Engineer: The target is a CASTOR ACT domain-containing protein from a Syntrophobacteraceae bacterium, possibly just one domain of it: MEQLDVFPMKIISPLSMLRFRETPGDDATTPLLFNHLVAKGIIVDFLIGEFSASDGMSIVLCVSQDRSVELLRELCRSRQLARAEVVAVETPVSIIRILGAHFDIRPGILAFLMDSVLRAGIQVFATSTTITSSLLVIPETQLQPTLRLLREIFRVPGED

The starting design is a 94-residue minibinder: GRWRFDADINERLLEEAVRDAGLDRDELRRLIEEQAEDPDLRNLDRLLQFFRRQPGIRMRFTYTRDEVLIYVFPADAPDFDDPEDALIRLRFRR

Folding the sequences together gives this model.
């Protein structure tokens, strides 16, 4: 009997997602963001960033919904952080984290997952894949439909 | 909280980046060794600033509560999504 592994899923909800952009220039504020969030005790549930000298920095950040107003206030108050432009706020969102070491040895599974999620009309605000997990950021209102879809994709054969 | 740090360097791609983009190998090694001795996300700013000054590279990073991954690619790499094409992979774990 051949079985697909059951992928444990962790859910973090409700969150606010903030998208920042920093253009290339003399003053780079984004590296200080980590230090500021740690100093204020704001737990970052998810962050993804991309940087090049030509394009600058872009960041997607998820924090607890109840901390997002405080974060926005701190961004406005901090001279060093005020140069980053908030280009989007989405709230409430949910993170689904799919834990699994075999994503790196089954490359077609991730493509199938993303294709299935998009075909089901689920809005994916952000995604990231690490060696140990894949993460989806979706609207909270789509959490249950997404979980139902994911459970169909990752069925445990021993339950027939 | 306390972080554990791992670095994985593709020596062939690093030699190419030193040659073609002028990446400062000695400063990079020093910065990585500092992180290995005392992993601290506040010290990450020095690594990020170093990479921001390197015009021939591109950087992608992901943070979760228990993992920080930093992947550095040559700017001319054919694929920025494959960790195997990264010249440097840094991992912080809790």
């Amino acid at each position: 009997m051949e079985q697909l592994d059951v992928f444990p899923m962790k859910i973090i909800s409700p969150l606010s997602m903030l998208r920042f952009r920093e253009t290339p220039g003399d003053d780079a504020t984004t590296p200080l963001l980590f230090n500021h969030l740690v100093a204020k005790g704001i737990i970052v549930d998810f962050l993804i960033g991309e940087f090049s000298a030509s394009d600058g920095m872009s960041i997607v950040l998820c924090v607890s919904q109840d901390r997002s107003v405080e974060l926005l206030r701190e961004l406005c108050r901090s001279r060093q952080l005020a140069r980053a432009e908030v280009v989007a706020v989405e709230t409430p969102v949910s993170i689904i984290r799919i834990l699994g070491a075999h994503f790196d040895i089954r490359p077609g599974i991730l493509a199938f997952l993303m294709d299935s999620v998009l075909r089901a009309g689920i809005q994916v605000f952000a995604t990231s894949t690490t060696i140990t997990s894949s993460l989806l950021v979706i609207p909270e209102t789509q959490l249950q439909p997404t979980l139902r879809l994911l459970r169909e994709i990752f069925r445990v054969p021993g339950e027939d | 909280g306390r972080w554990r740090f791992d670095a994985d360097i593709n020596e062939r791609l690093l030699e190419e980046a030193v040659r073609d983009a002028g990446l400062d190998r000695d400063e990079l090694r020093r910065l990585i060794e500092e992180q290995a001795e005392d992993p601290d996300l506040r010290n990450l700013d020095r690594l990020l600033q170093f990479f921001r000054r390197q015009p021939g590279i591109r950087m992608r990073f992901t943070y979760t509560r228990d993992e920080v991954l930093i992947y550095v690619f040559p700017a001319d790499a054919p694929d920025f999504d494959d960790p195997e094409d990264a010249l440097i992979r840094l991992r912080f774990r809790r």

Where do they meet?

Analyst: The binder's second strand pairs with a target strand through backbone hydrogen bonds at Leu47, Gly49 and Phe51. Its third helix lies near the target's Pro31 and Glu22, while the loop and strand after the pairing reach the target's Arg97 and Thr130. All structures and binding effects here come from computation, not measurement.

Engineer: The first step changes the binder's arginine 91 to tyrosine, in the fourth strand. What happens?

Analyst: It is predicted to stabilize the complex. Arg91 only grazes the target's Thr132, whereas tyrosine packs against the target's Ile131, and an aromatic ring plausibly suits that nonpolar neighbor better. The binder's Glu67 also gains hydrogen bonds to the target's Thr130 and Thr132. This becomes the parent sequence, against which the next substitution is judged.

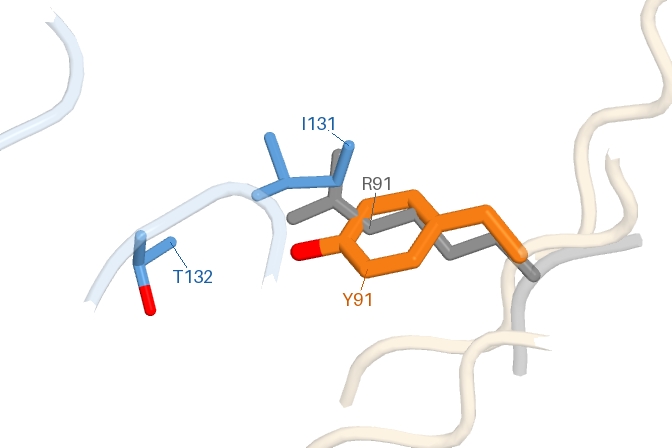
Arginine 91 to tyrosine, with the old side chain gray, the new one orange, and the target's Ile131 and Thr132 blue. These views use one predicted model apiece and draw its polar contacts as dashes; the discussion ignores those that don't recur across predictions.

Engineer: What about glutamate 67 to proline, in the third strand?

Analyst: That is predicted to be strongly deleterious. Glu67 forms a salt bridge with the target's Arg97 and hydrogen bonds with its Thr130 and Thr132. With proline, no reliable binding arrangement emerges. Proline lacks the carboxylate and may also distort the strand, and this step cannot separate those effects. Glutamate stays.

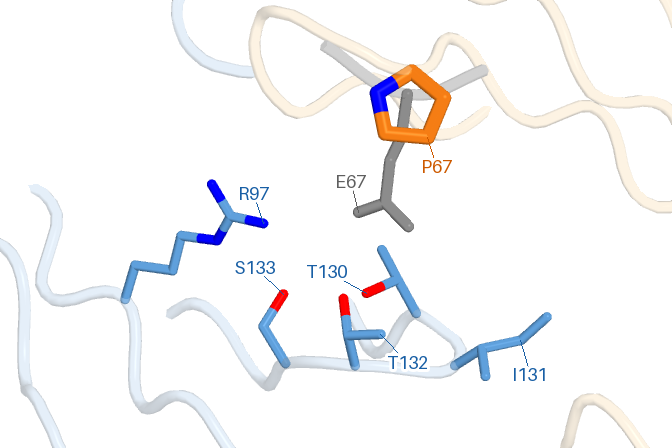
Glutamate 67 to proline, near the target's Arg97 and Thr130 through Ser133.

Engineer: And arginine 52 to lysine, in the third helix?

Analyst: The substitution is predicted to be neutral. Both residues form a salt bridge with the target's Glu22 and lie against its Phe51 and Met57. A positive charge on a long, flexible chain seems to be enough. With nothing gained, the parent sequence keeps arginine.

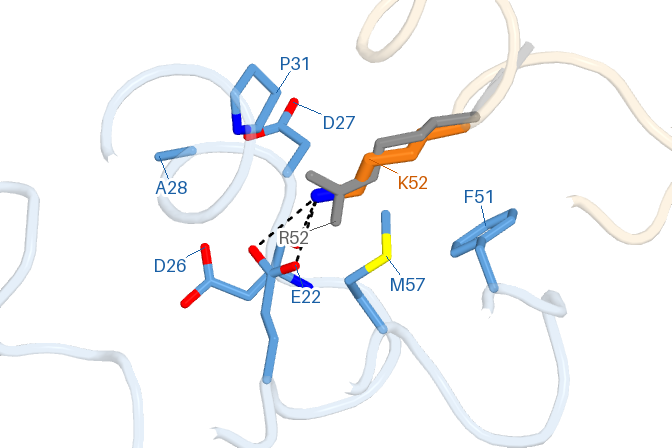
Arginine 52 to lysine, with target residues including Glu22, Phe51 and Met57.

Engineer: How does aspartate 66 to glutamate fare, in the loop after the second strand?

Analyst: It is predicted to be beneficial and is carried forward alongside Tyr91. Either acid forms a salt bridge with the target's Arg97, so that contact alone doesn't explain the gain. The extra methylene may let the binder settle differently: its Leu41 and Arg42 now pack against the target's Leu37 and Val38, and its Asp45 hydrogen bonds to the target's Thr30, although a few other packing contacts disappear.

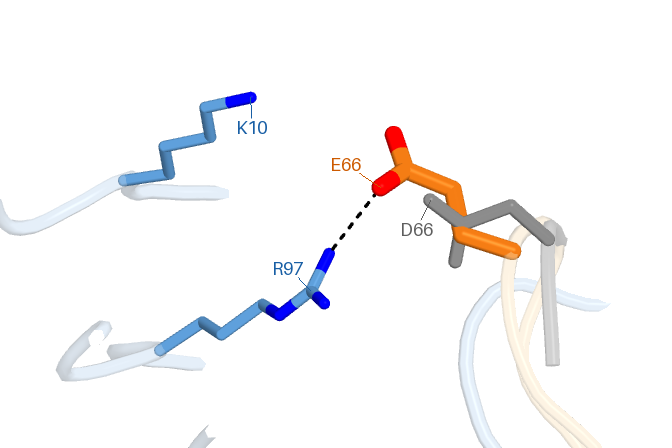
Aspartate 66 to glutamate, beside the target's Lys10 and Arg97.

Engineer: What does methionine 59 to phenylalanine do in the second strand?

Analyst: Predicted stability is about the same, so methionine remains. Both residues pack against the target's Phe51 and keep the backbone hydrogen bond to it. The new ring also reaches the target's Met57, but the binder's Phe61 loses that contact, so the packing may simply be redistributed.

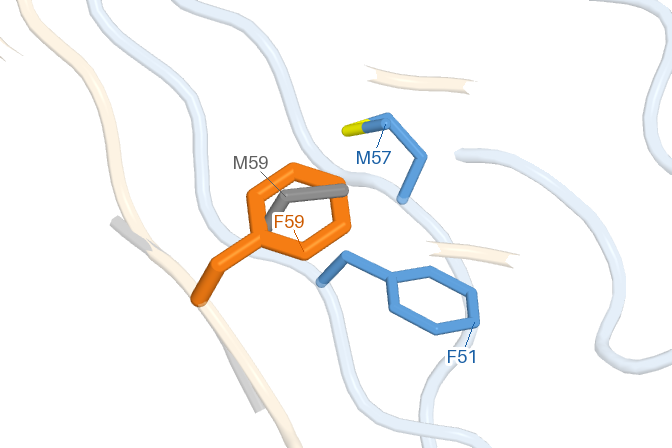
Methionine 59 to phenylalanine, with the target's Phe51 and Met57.

Engineer: Suppose we change glutamate 66 to leucine?

Analyst: That is predicted to be neutral, and it is not adopted. The salt bridge to the target's Arg97 gives way to a glancing contact, so the charge here appears dispensable. Glutamate and leucine may both avoid some local drawback of aspartate, though the contacts don't identify one.

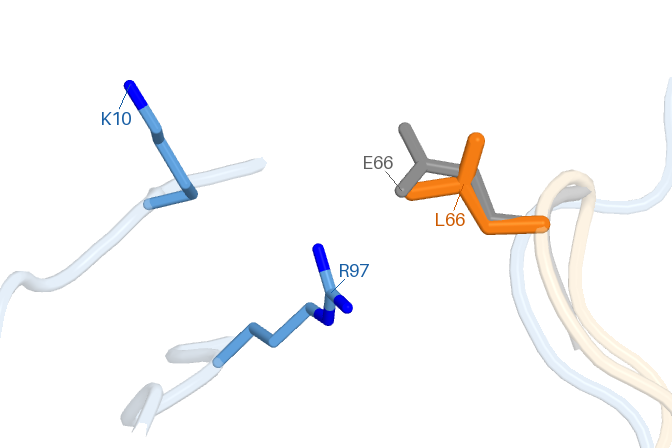
Glutamate 66 to leucine, beside the target's Lys10 and Arg97.

Engineer: What is the result of glutamate 67 to proline now that the parent sequence has Glu66?

Analyst: Again it is predicted to destabilize the complex severely. Glu67's links to the target's Arg97, Thr130 and Thr132 are replaced by no dependable docking at all. A longer acid next door apparently cannot compensate, and the parent sequence stands.

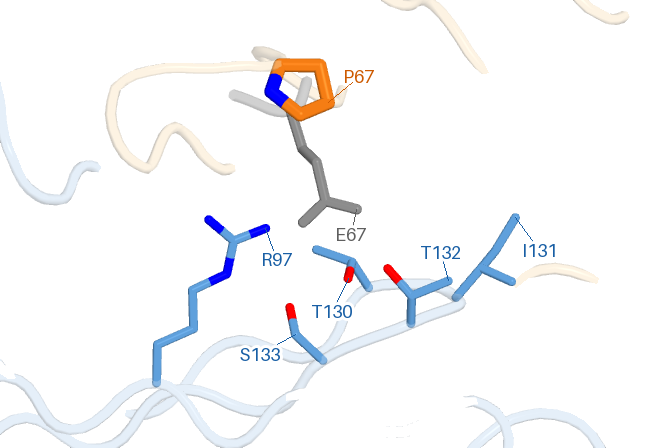
Glutamate 67 to proline, with the target's Arg97, Thr130, Ile131, Thr132 and Ser133.

Engineer: Back in the third helix, how about leucine 44 to methionine?

Analyst: The prediction is essentially unchanged. Leucine just brushes the target's Phe34, and methionine packs against it. A flexible, sulfur-containing chain is a reasonable partner for an aromatic ring, but the closer contact brings no evident advantage, so leucine stays.

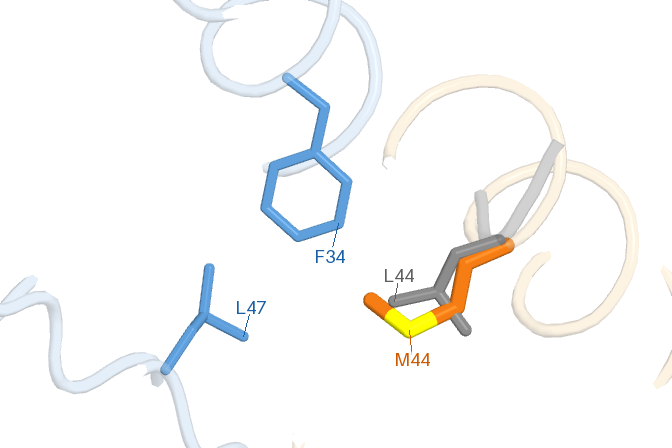
Leucine 44 to methionine, near the target's Phe34 and Leu47.

Engineer: And arginine 65 to glutamine, in the loop?

Analyst: This step is predicted to be neutral and is left out. Both side chains rest on the target's Ile43, and glutamine adds a hydrogen bond to the backbone of its Val44. Meanwhile the binder's Glu66 goes from a salt bridge with the target's Arg97 to simple packing. The changes may offset each other, or both may matter little.

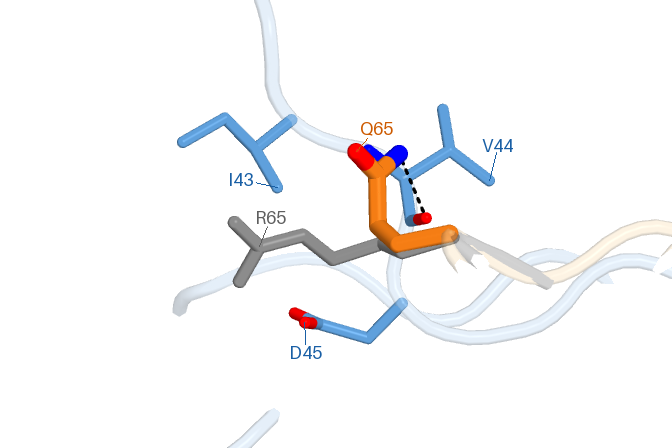
Arginine 65 to glutamine, with the target's Ile43, Val44 and Asp45.

Engineer: What happens on changing glutamate 67 to asparagine?

Analyst: It is predicted to be highly deleterious, so glutamate is retained. Shorter and uncharged, asparagine holds no lasting contact where glutamate engages the target's Arg97, Thr130 and Thr132. The binder's third helix also loses its hydrogen bonds to the target's Thr30. Since asparagine lacks proline's ring constraint, the shared cause is probably the loss of glutamate's reach and charge.

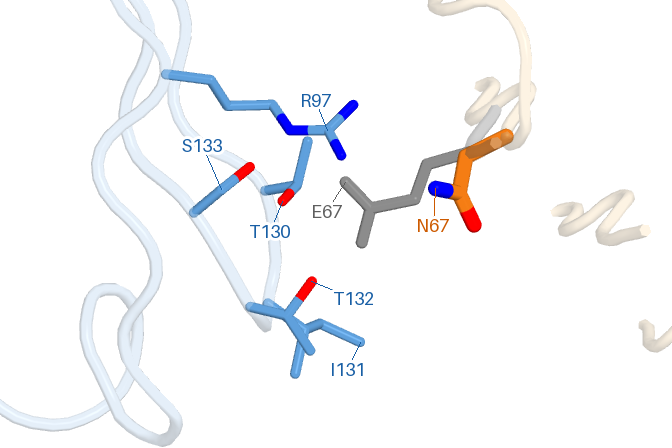
Glutamate 67 to asparagine, near the target's Arg97 and Thr130 through Ser133.

Engineer: How about threonine 64 to tyrosine, at the start of that loop?

Analyst: A large destabilization is predicted, and the substitution is dropped. Threonine sits lightly against the target's Asp45, Phe46 and Leu135. Tyrosine packs against its Ile12, Arg97 and Leu135, but the binder shifts, and the third helix loses contacts with the target's Thr30, Leu37 and Val38. The ring probably needs more room than the original arrangement allows, so better local packing comes at a cost elsewhere.

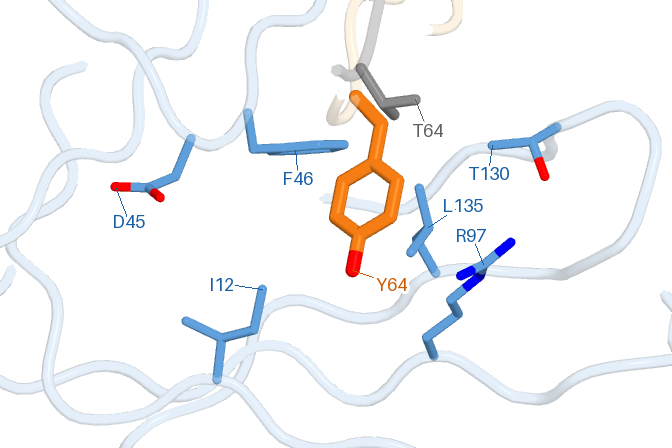
Threonine 64 to tyrosine, among target residues including Ile12, Phe46, Arg97 and Leu135.

Engineer: What about phenylalanine 80 to asparagine, in a later loop?

Analyst: It is predicted to be neutral. Phenylalanine leans on the target's Glu50, while asparagine has no persistent partner. A ring against a charged side chain presumably contributes little here. The parent sequence keeps Phe80.

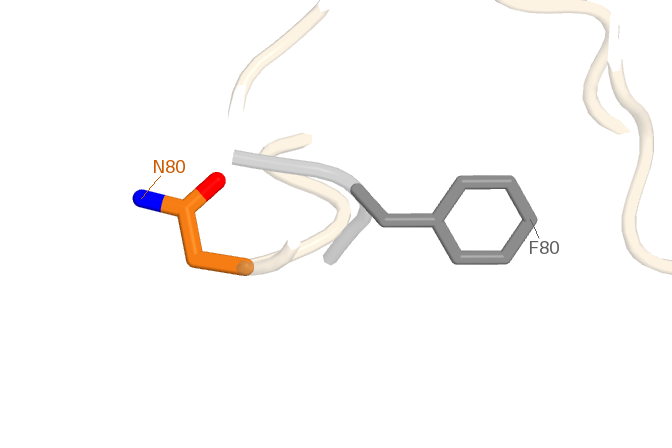
Phenylalanine 80 to asparagine, with the old binder overlaid on the new pose and no target residue near enough to draw.

Engineer: And arginine 42 to glutamine, in the third helix?

Analyst: That is predicted to destabilize the complex, so arginine stays. Arg42 packs against the target's Val38, whereas glutamine only skims its Asn35. The binder's Asp45 and Gln49 also lose their hydrogen bonds to the target's Thr30. Arginine's long hydrocarbon stem may help seat the helix, a job that needs no salt bridge.

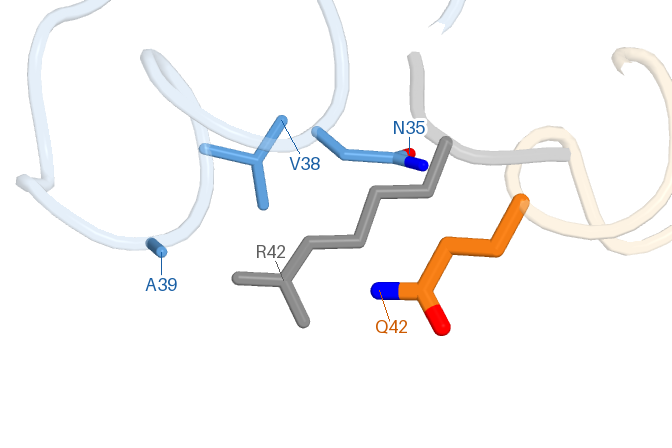
Arginine 42 to glutamine, with the target's Asn35, Val38 and Ala39.

Engineer: What comes of arginine 52 to tyrosine?

Analyst: The step is predicted to be strongly deleterious and is not kept. Tyrosine still touches the target's Asp27 and Phe51, and adds packing on its Ala28 and a hydrogen bond to its Gly25 backbone. However, the salt bridge to the target's Glu22 is gone, as are helix contacts with its Leu37 and Val38. Given that lysine is tolerated, this position seems to need a flexible positive side chain.

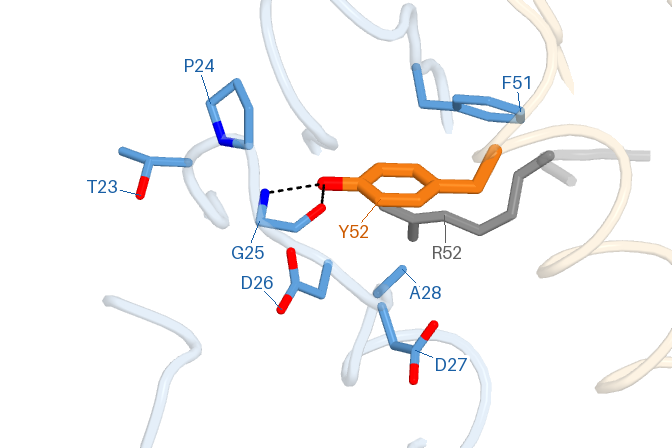
Arginine 52 to tyrosine, near the target's Thr23 through Ala28 and Phe51.

Engineer: How does phenylalanine 61 to tyrosine fare, in the second strand?

Analyst: No appreciable change is predicted, and phenylalanine remains. Both rings pack against the target's Leu47, Gly49 and Met57, and the backbone hydrogen bond to Gly49 survives. Only the contact with the target's Ile59 drops out, which suggests the hydroxyl fits without adding much.

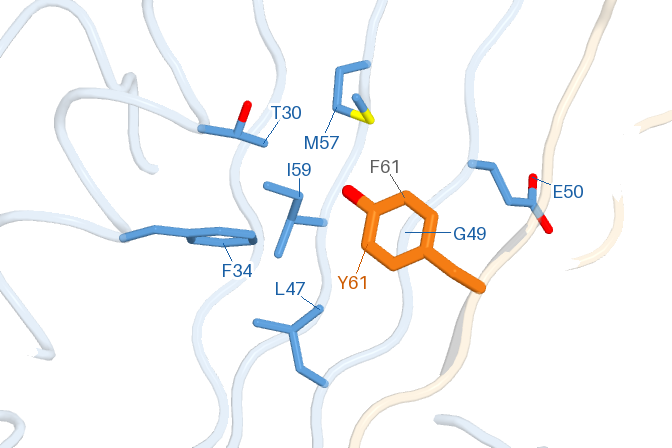
Phenylalanine 61 to tyrosine, among target residues including Leu47, Gly49, Met57 and Ile59.

Engineer: What about the binder's aspartate 45 to leucine, in the third helix?

Analyst: It is predicted to be neutral, leaving the parent sequence as it is. Leucine keeps aspartate's packing on the target's Thr30, Pro31 and Phe34, but the hydrogen bonds to Thr30 from both this position and the binder's Gln49 disappear. Added nonpolar contact may compensate. It also suggests that losing those bonds does not by itself explain the earlier setbacks.

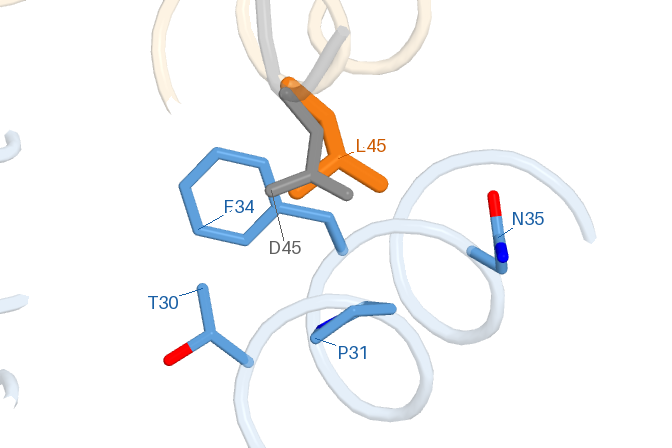
Aspartate 45 to leucine, with the target's Thr30, Pro31, Phe34 and Asn35.

Engineer: And glutamine 49 to serine, one helical turn along?

Analyst: Predicted stability hardly moves, so glutamine stays. It hydrogen bonds to the target's Thr30, while the shorter serine makes no consistent contact. That bond again looks optional.

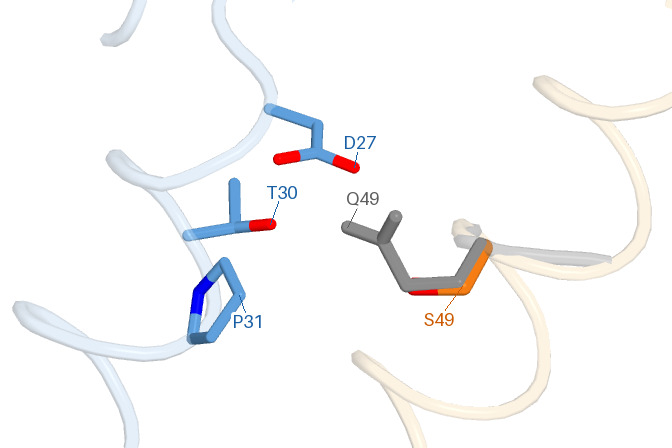
Glutamine 49 to serine, near the target's Asp27, Thr30 and Pro31.

Engineer: Which design comes out best overall?

Analyst: The one combining arginine 91 to tyrosine with aspartate 66 to glutamate. It is predicted to form a much more stable complex than the starting design, with a confidently modelled interface. Its sequence is: GRWRFDADINERLLEEAVRDAGLDRDELRRLIEEQAEDPDLRNLDRLLQFFRRQPGIRMRFTYTREEVLIYVFPADAPDFDDPEDALIRLYFRR

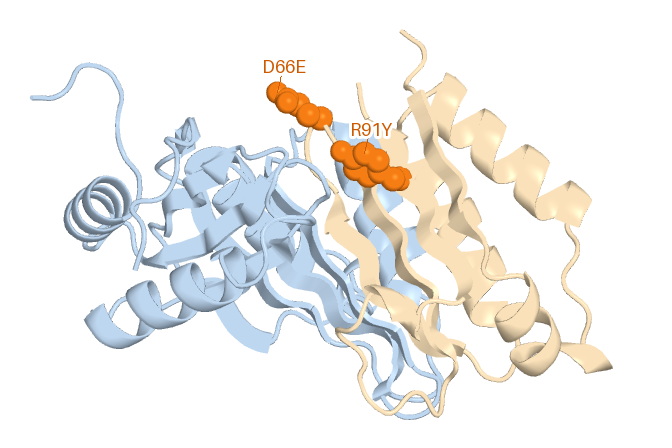
The whole final complex, with the target pale blue, the binder pale orange, and the substituted side chains Glu66 and Tyr91 as orange spheres.

Engineer: So what does this target want from a binder?

Analyst: The predictions favor a strand paired with the target's Leu47 to Phe51, with methionine or phenylalanine at binder position 59 and an aromatic ring at 61. Around it, they favor glutamate at 67 for the target's Arg97, Thr130 and Thr132, arginine or lysine at 52 for its Glu22, arginine at 42 against its Val38, and tyrosine at 91 against its Ile131. At binder position 66, glutamate is preferred to aspartate, and leucine does about as well as glutamate.

Binder positions 44, 45, 49, 65 and 80 each tolerate the one alternative tried. The predictions argue against proline or asparagine at 67, glutamine at 42, and tyrosine at 52 or 64, where new local contacts come with a poorer modelled complex.